# Design review of a minibinder for a halobacterial ArsR/SmtB family transcription factor

Target sequence: MAQTHPPQRPDKTRAGPEETIQATELVALLDDEHAREIITAISEEAKAAREIVTECNSSRPTVYRRLNRLQEAGLVTTAMRYDSDGHHCKTFRLRYDSASIRLGADGLCCTVEASDS

Starting binder, 63 residues: PSFKVTLDAENGDTVTIYIGQDEIVLPDGTVITKEKDIQRVLRAILKADKEGSPEFEVEDLEQ

The two are predicted to dock like this:
């Protein structure tokens, strides 16, 4: 073992358990203009759903449904934050700075890049 | 953030498009800004993947 133990071995499979980004799902999400608006709204900072609704001019149910799809696809993650009005709420942020999708003989595949470099 | 899609052509060349919130940028520099045209491009990519089409061409994106 020339490198760090467990994290190096799982990297050979490109994905942890059930956290794979499916390229087909990503393209289907990008097809949705509301999903693209949400991605832009949270691109610079994490936001609560109510903040996203204000910025996207989308209906509350539409924003929630798209956030769920983005989270299920692995593009968005959440954390809890206390609001200034005394309630705690989920905030949503992008897990990656960019994604590269390739369509080749083997079909669609996706490579993601975090902002750490 | 931006999303990049790379399409492999049969001749070994690659075609790259960039997807933003309000636009898609094609390899020849064309910028697609109408929502229906953006969706047409993305749906063409999904169709090519589903059908296993090895002959994907740029004009298939522009309809």
């Amino acid at each position: 073992m020339a490198q760090t133990h467990p994290p190096q071995r799982p990297d050979k499979t490109r994905a942890g358990p059930e956290e794979t980004i499916q390229a087909t799902e990503l393209v289907a999400l990008l097809d949705d203009e509301h999903a693209r608006e949400i991605i832009t709204a949270i691109s610079e900072e994490a936001k609560a759903a109510r903040e996203i609704v204000t910025e996207c001019n989308s209906s509350r149910p539409t924003v929630y449904r798209r956030l769920n799809r983005l989270q299920e696809a692995g593009l968005v993650t959440t954390a809890m934050r206390y609001d200034s009005d005394g309630h705690h709420c989920k905030t949503f942020r992008l897990r990656y700075d960019s994604a590269s999708i390739r369509l080749g003989a083997d079909g669609l595949c996706c490579t993601v890049e975090a902002s750490d470099s | 953030p931006s999303f990049k899609v790379t399409l492999d052509a049969e001749n070994g060349d690659t075609v790259t498009i960039y997807i933003g919130q309000d636009e898609i940028v094609l390899p020849d520099g064309t910028v697609i800004t109408k929502e229906k045209d953006i969706q047409r491009v993305l749906r063409a990519i999904l169709k090519a993947d589903k059908e296993g089409s090895p002959e994907f061409e740029v004009e298939d994106l522009e309809q």

The site on this transcription factor has a strand side and a helical side. The binder's first strand pairs with the target strand around Ala99, Ile101 and Leu103, while its helix lies against target Thr24, Val27, Leu30 and Asp31. A binder loop reaches target Arg36 and Thr40. All structures and binding effects described here are computed, and none has been measured.

1. The variant with Phe3 to Leu and Asp22 to Asn is predicted to bind more strongly than the starting design. In the binder's N-terminal loop, Phe3 rests on target Leu26, Leu30, Ile39 and Ala99, whereas the smaller Leu keeps Ile39 and moves to Asp97 and Ser98. Asp22, in the third strand, has no lasting contact, but Asn hydrogen-bonds to target Arg36. The backbone of binder Ile19 also gains a bond to target Thr40. Neither substitution can be credited alone, and both carry forward in the current lead.

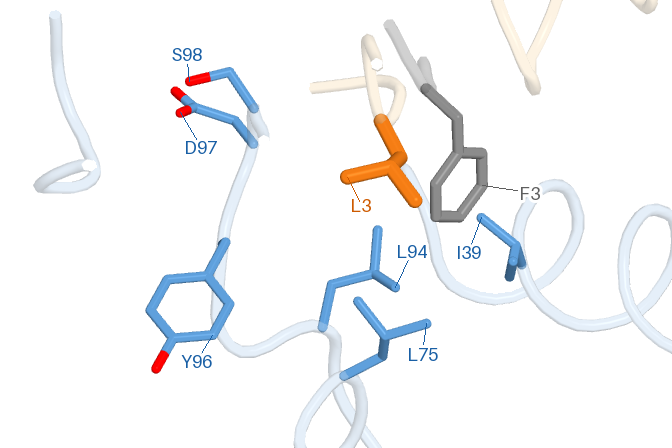
Phe3 to Leu near target Ile39, Asp97 and Ser98, with the old binder laid onto the new pose, the old side chain gray, the new one orange and target residues blue. The close-ups each come from a single predicted structure, whose polar contacts are dashed; the text goes by what most predictions agree on, which may be fewer bonds.

2. Here Glu35 to His together with Ala48 to Phe, both in the binder's helix, sharply lowers predicted binding. His35 escapes the like charge of target Glu33 but trades a salt bridge with Arg36 for a hydrogen bond. Phe48 extends Ala's contact with target Leu103 to Gly104 and Leu108. Meanwhile, binder Glu10 loses its backbone pairing with Leu103, and Asn22 lets go of Arg36. The lost salt bridge or crowding by the ring could be responsible, but this mutant cannot separate them.

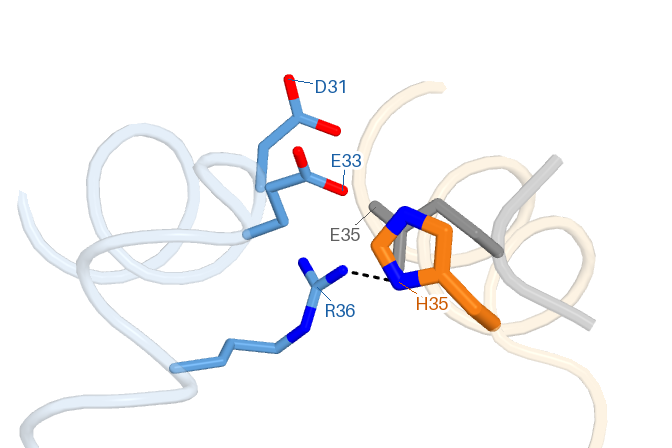
Glu35 to His with target Asp31, Glu33 and Arg36.

3. With Lys4 to Met, predicted affinity is far lower than the current lead's. This first-strand position keeps its backbone hydrogen bonds to target Asp97 and Ala99, and Met adds contact with Ser98, so the contacts do not explain the drop. Lysine's positive charge may suit the neighborhood of the acidic Asp97.

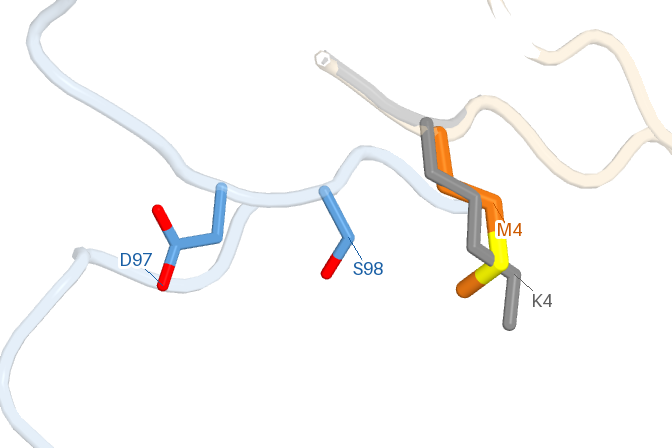
Lys4 to Met beside target Asp97 and Ser98.

4. The Arg43 to Leu variant is a much weaker predicted binder than the current lead. From the binder's helix, Arg43 lies against target Asp31 and forms a salt bridge with it, while Leu makes no stable contact. A hydrocarbon side chain cannot complement a carboxylate, which probably accounts for the loss.

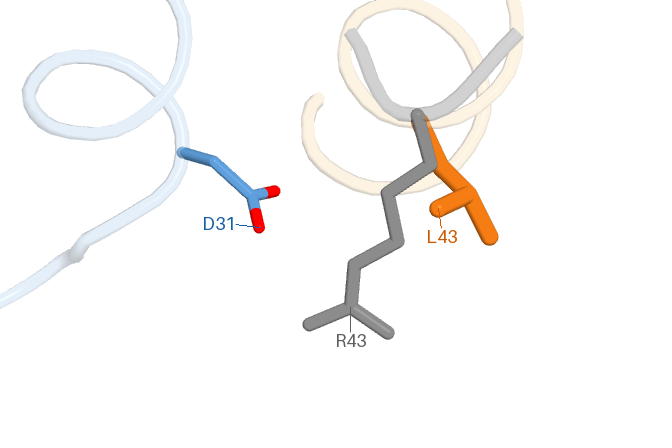
Arg43 to Leu opposite target Asp31.

5. Here Asp8 to Ser keeps computed binding about steady. Both residues pair with target Ile101 and Leu103 through the backbone of the first strand, which suggests that the side chain matters little. Binder Ile19 loses its bond to target Thr40 without evident cost. The lead retains Asp8.

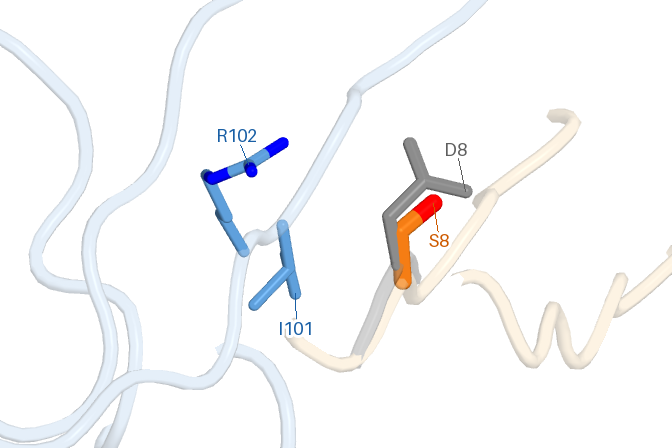
Asp8 to Ser alongside target Ile101 and Arg102.

6. For Ser53 to Tyr, modelled affinity falls far below the current lead's. Ser53, in the loop after the binder's helix, only grazes target Leu103 and Gly104, and Tyr finds no lasting partner. The neighboring Pro54 also comes off Gly104. The bulky ring may reshape the loop, although these contact changes are modest for so large a drop.

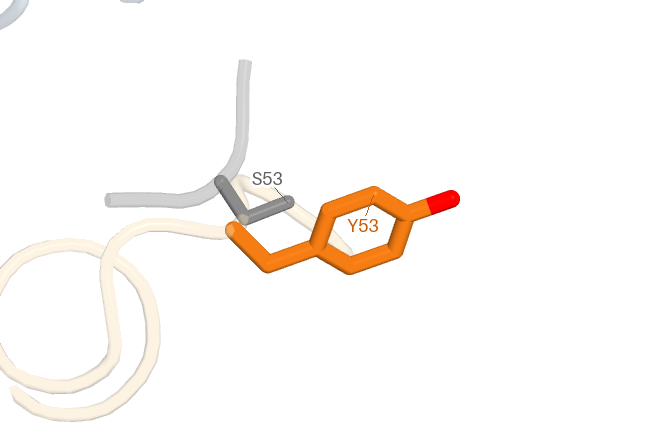
Ser53 to Tyr, with no target residue near enough to draw.

7. The Ile19 to Pro variant is expected to bind more strongly than the current lead. Pro keeps this loop position's packing against target Leu30, Arg36 and Ile39. Lacking an amide hydrogen, it gives up the backbone bond to target Thr40, which binder Gly20 takes over. Binder Ile17 also reaches Leu30, while Leu3 leaves Ile39. The ring plausibly stiffens the loop while still covering the nonpolar patch, and Pro19 joins the lead.

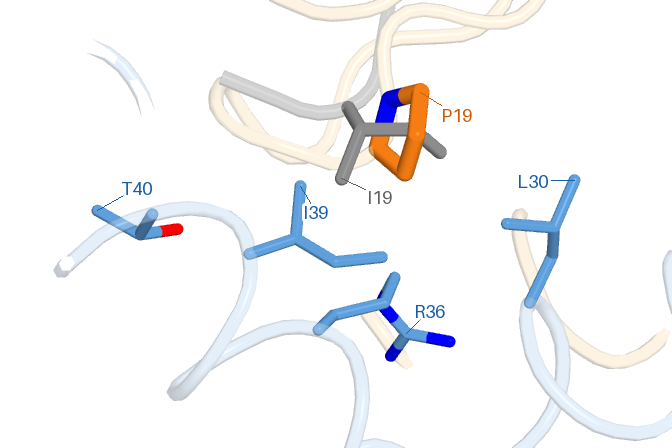
Ile19 to Pro among target Leu30, Arg36, Ile39 and Thr40.

8. Here Gln39 to Asp lowers predicted binding. Gln39, in the binder's helix, only brushes target Asp31. Asp gains a salt bridge to target Arg36 but puts a negative charge close to Asp31, and binder Pro19 loses its contact with Arg36. Repulsion and disturbed packing seem to outweigh the new ion pair.

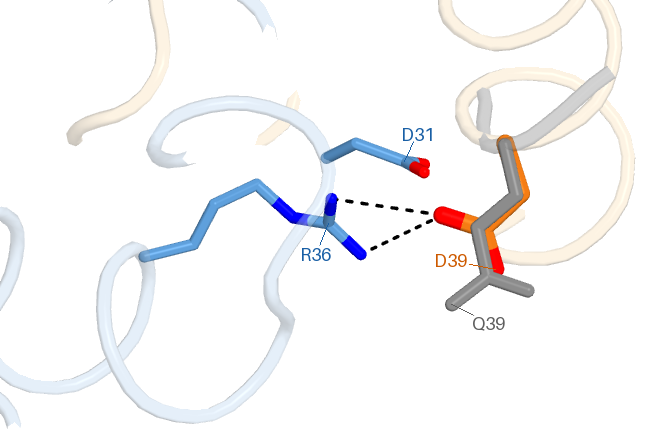
Gln39 to Asp with target Asp31 and Arg36.

9. With Gly52 to Ile, computed affinity is lower than the current lead's. This loop glycine makes only glancing contact with target Gly104 and Ala105, whereas Ile sits against Leu103, Ala105, Asp106 and Gly107. However, binder Glu10 loses its backbone pairing with Leu103, Ala48 leaves Leu103, and Pro54 leaves Gly104. The branched side chain appears to gain its contacts by displacing more useful ones.

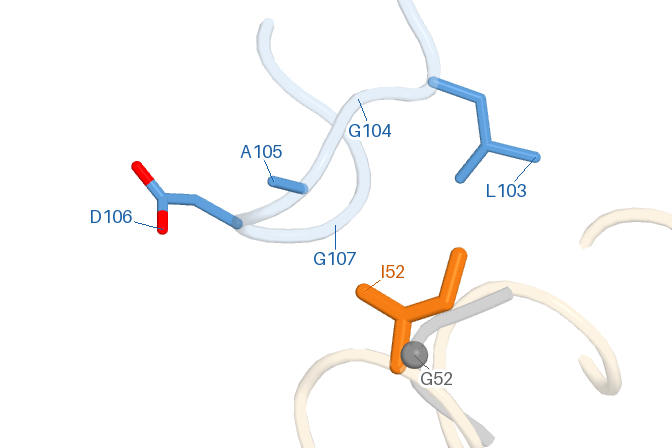
Gly52 to Ile beside the target segment from Leu103 to Gly107.

10. The variant combining Pro1 to Lys and Arg43 to Leu is predicted to be far weaker than the current lead. Lys1 loses the terminal proline's faint contact with target Ser43. Leu43 touches target Asp31 this time but still cannot form the salt bridge. The pose shifts: binder Lys4 unpairs from target Asp97 and Ala99, while binder Val15 and Ile17 pair with Ile101 and Ala99. Arg43 to Leu is very costly alone in mutant 4, so it may suffice here, and the effect of Lys1 is unresolved.

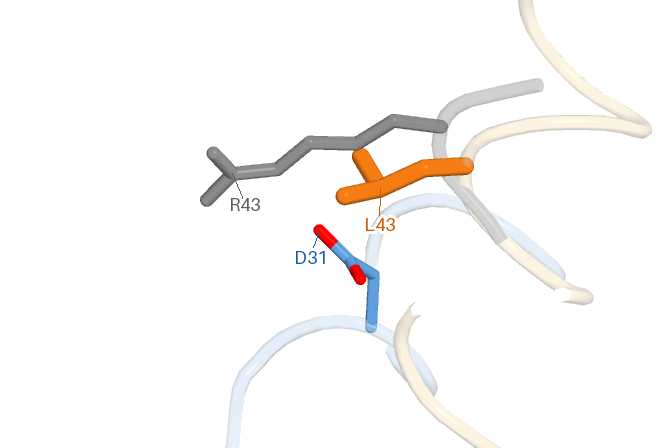
Arg43 to Leu, one of this mutant's substitutions, next to target Asp31.

11. Here Pro19 to Glu reduces expected binding. Glu abandons proline's packing on target Leu30, Arg36 and Ile39, and forms no salt bridge with the arginine. Binder Tyr18 moves onto Leu30, Ile39 and Thr40, but Ile17 and Gly20 lose their hold on Leu30 and Thr40. Since Ile and Pro both occupy this patch, it seems to prefer a nonpolar side chain.

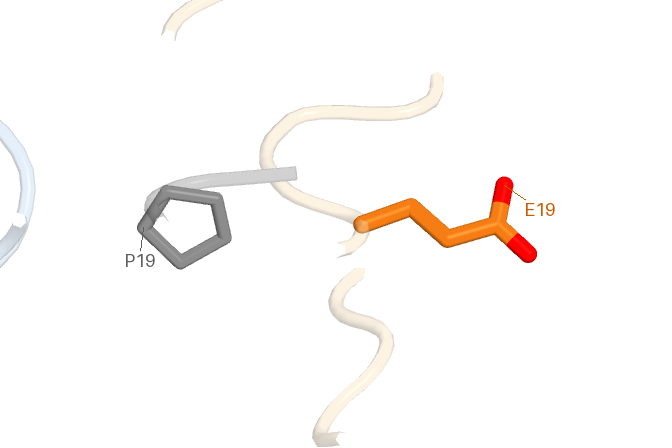
Pro19 to Glu, with the old binder laid onto the new pose and no target residue within drawing range.

12. For Ala9 to Gly, predicted affinity is below the current lead's. Ala9 skims target Leu103, and Gly makes similarly light contact with Arg102 and Leu103. The pose changes, however, with binder Lys4 leaving target Asp97 and Ala99 and binder Val15 pairing with Ile101. Glycine's flexibility may loosen the first strand enough to favor this other arrangement.

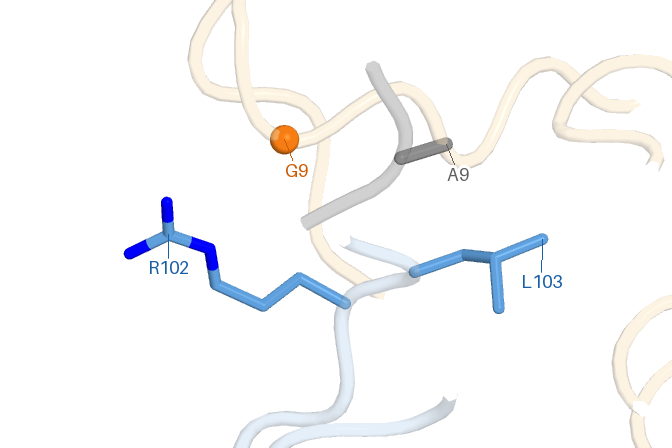
Ala9 to Gly near target Arg102 and Leu103, with the old binder laid onto the new pose.

13. The Leu3 to Glu variant is modelled as a much weaker binder than the current lead. Leu3 rests on target Ser98, whereas Glu has no persistent contact. The binder again shifts, losing the backbone pairing of Lys4 and the packing of Val5 on target Leu30. A carboxylate is probably unwelcome so close to target Asp97 and the nonpolar residues nearby.

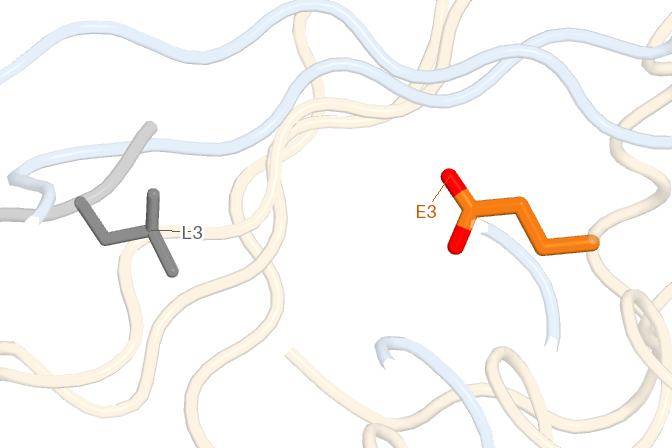
Leu3 to Glu, with the old binder laid onto the new pose and no target residue close enough to show.

14. Here Asp37 to Asn raises predicted binding. Neither residue at this helix position makes a stable target contact, and the only new contact is binder Glu10 against target Gly104, which hardly explains the gain. Removing a negative charge may help against an acidic target, or the effect may lie within the binder's fold. Asn37 joins the lead.

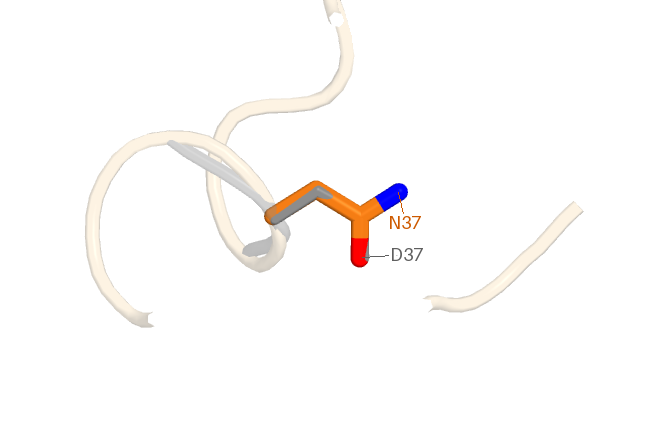
Asp37 to Asn, with no target residue near enough to draw.

15. With Leu7 to Tyr, expected affinity is lower than the current lead's. Leu7, in the first strand, lies on target Ile101. Tyr instead contacts Leu103 and hydrogen-bonds to its backbone, in a shifted pose where binder Val15 pairs with Ile101 and Lys4 is unpaired from the target. The ring may be too large for the space Leu occupies.

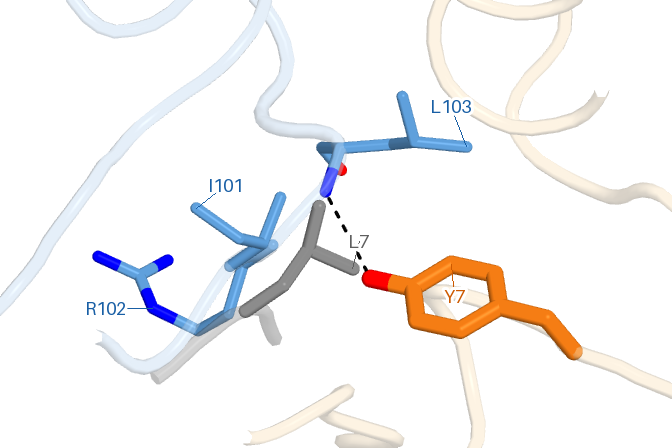
Leu7 to Tyr by target Ile101, Arg102 and Leu103, with the old binder laid onto the new pose.

16. The Leu3 to Tyr variant is predicted to bind far more weakly than the current lead. Tyr loses leucine's contacts with target Asp97 and Ser98 and establishes none of its own. Binder Lys4 also loses its backbone bond to Asp97, and Gly20 its bond to target Thr40. Since Phe does pack at this position in the starting design, size alone is an incomplete explanation. As with Glu, a polar tip may fit poorly.

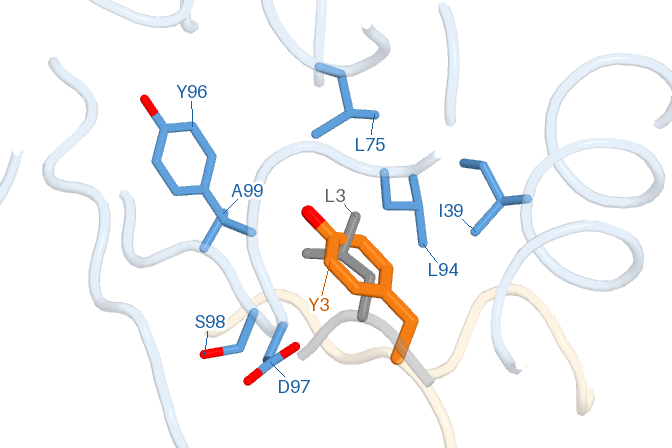
Leu3 to Tyr with target Ile39, Leu75, Leu94 and Tyr96 through Ala99.

The best design overall is mutant 14, which carries Phe3 to Leu, Ile19 to Pro, Asp22 to Asn and Asp37 to Asn. Its predicted binding is far stronger than the starting design's, and its interface is modelled with confidence.

Final sequence: PSLKVTLDAENGDTVTIYPGQNEIVLPDGTVITKEKNIQRVLRAILKADKEGSPEFEVEDLEQ

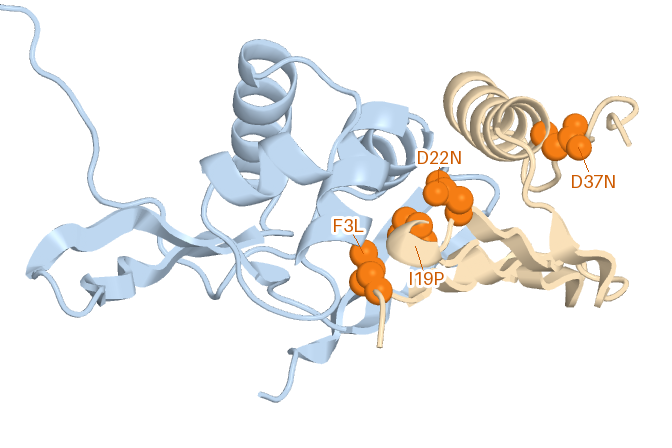
The final complex, with the target pale blue, the binder pale orange and the side chains that differ from the start as orange spheres.

The predictions favor a binder whose residues 4, 6, 8 and 10 pair by backbone with target Asp97, Ala99, Ile101 and Leu103. That pairing is best supported by Leu at binder positions 3 and 7, Lys at 4 and Ala at 9, while position 8 accepts Asp or Ser. Nonpolar binder side chains cover the target's hydrophobic surface: Val5, Ile17, Pro19 and Leu42 at Leu30, Ile45 and Leu46 at Val27, and Ala48 and Phe56 at Leu103. Among the polar contacts, binder Arg43 opposite target Asp31 has the clearest support. Binder Asn22 and Glu35 engage target Arg36, and the Gly20 backbone and Asp49 bond to target Thr40 and Thr24, though none of these is tested alone. Away from the contacts, neutral Asn is preferred to Asp at binder position 37.

The predictions disfavor acidic residues at binder positions 3, 19 and 39, Tyr at 3 or 7, Gly at 9, nonpolar replacements for Lys4 or Arg43, and bulky side chains at 52 or 53. Added contacts do not pay in these models when they come at the expense of the existing strand pairing.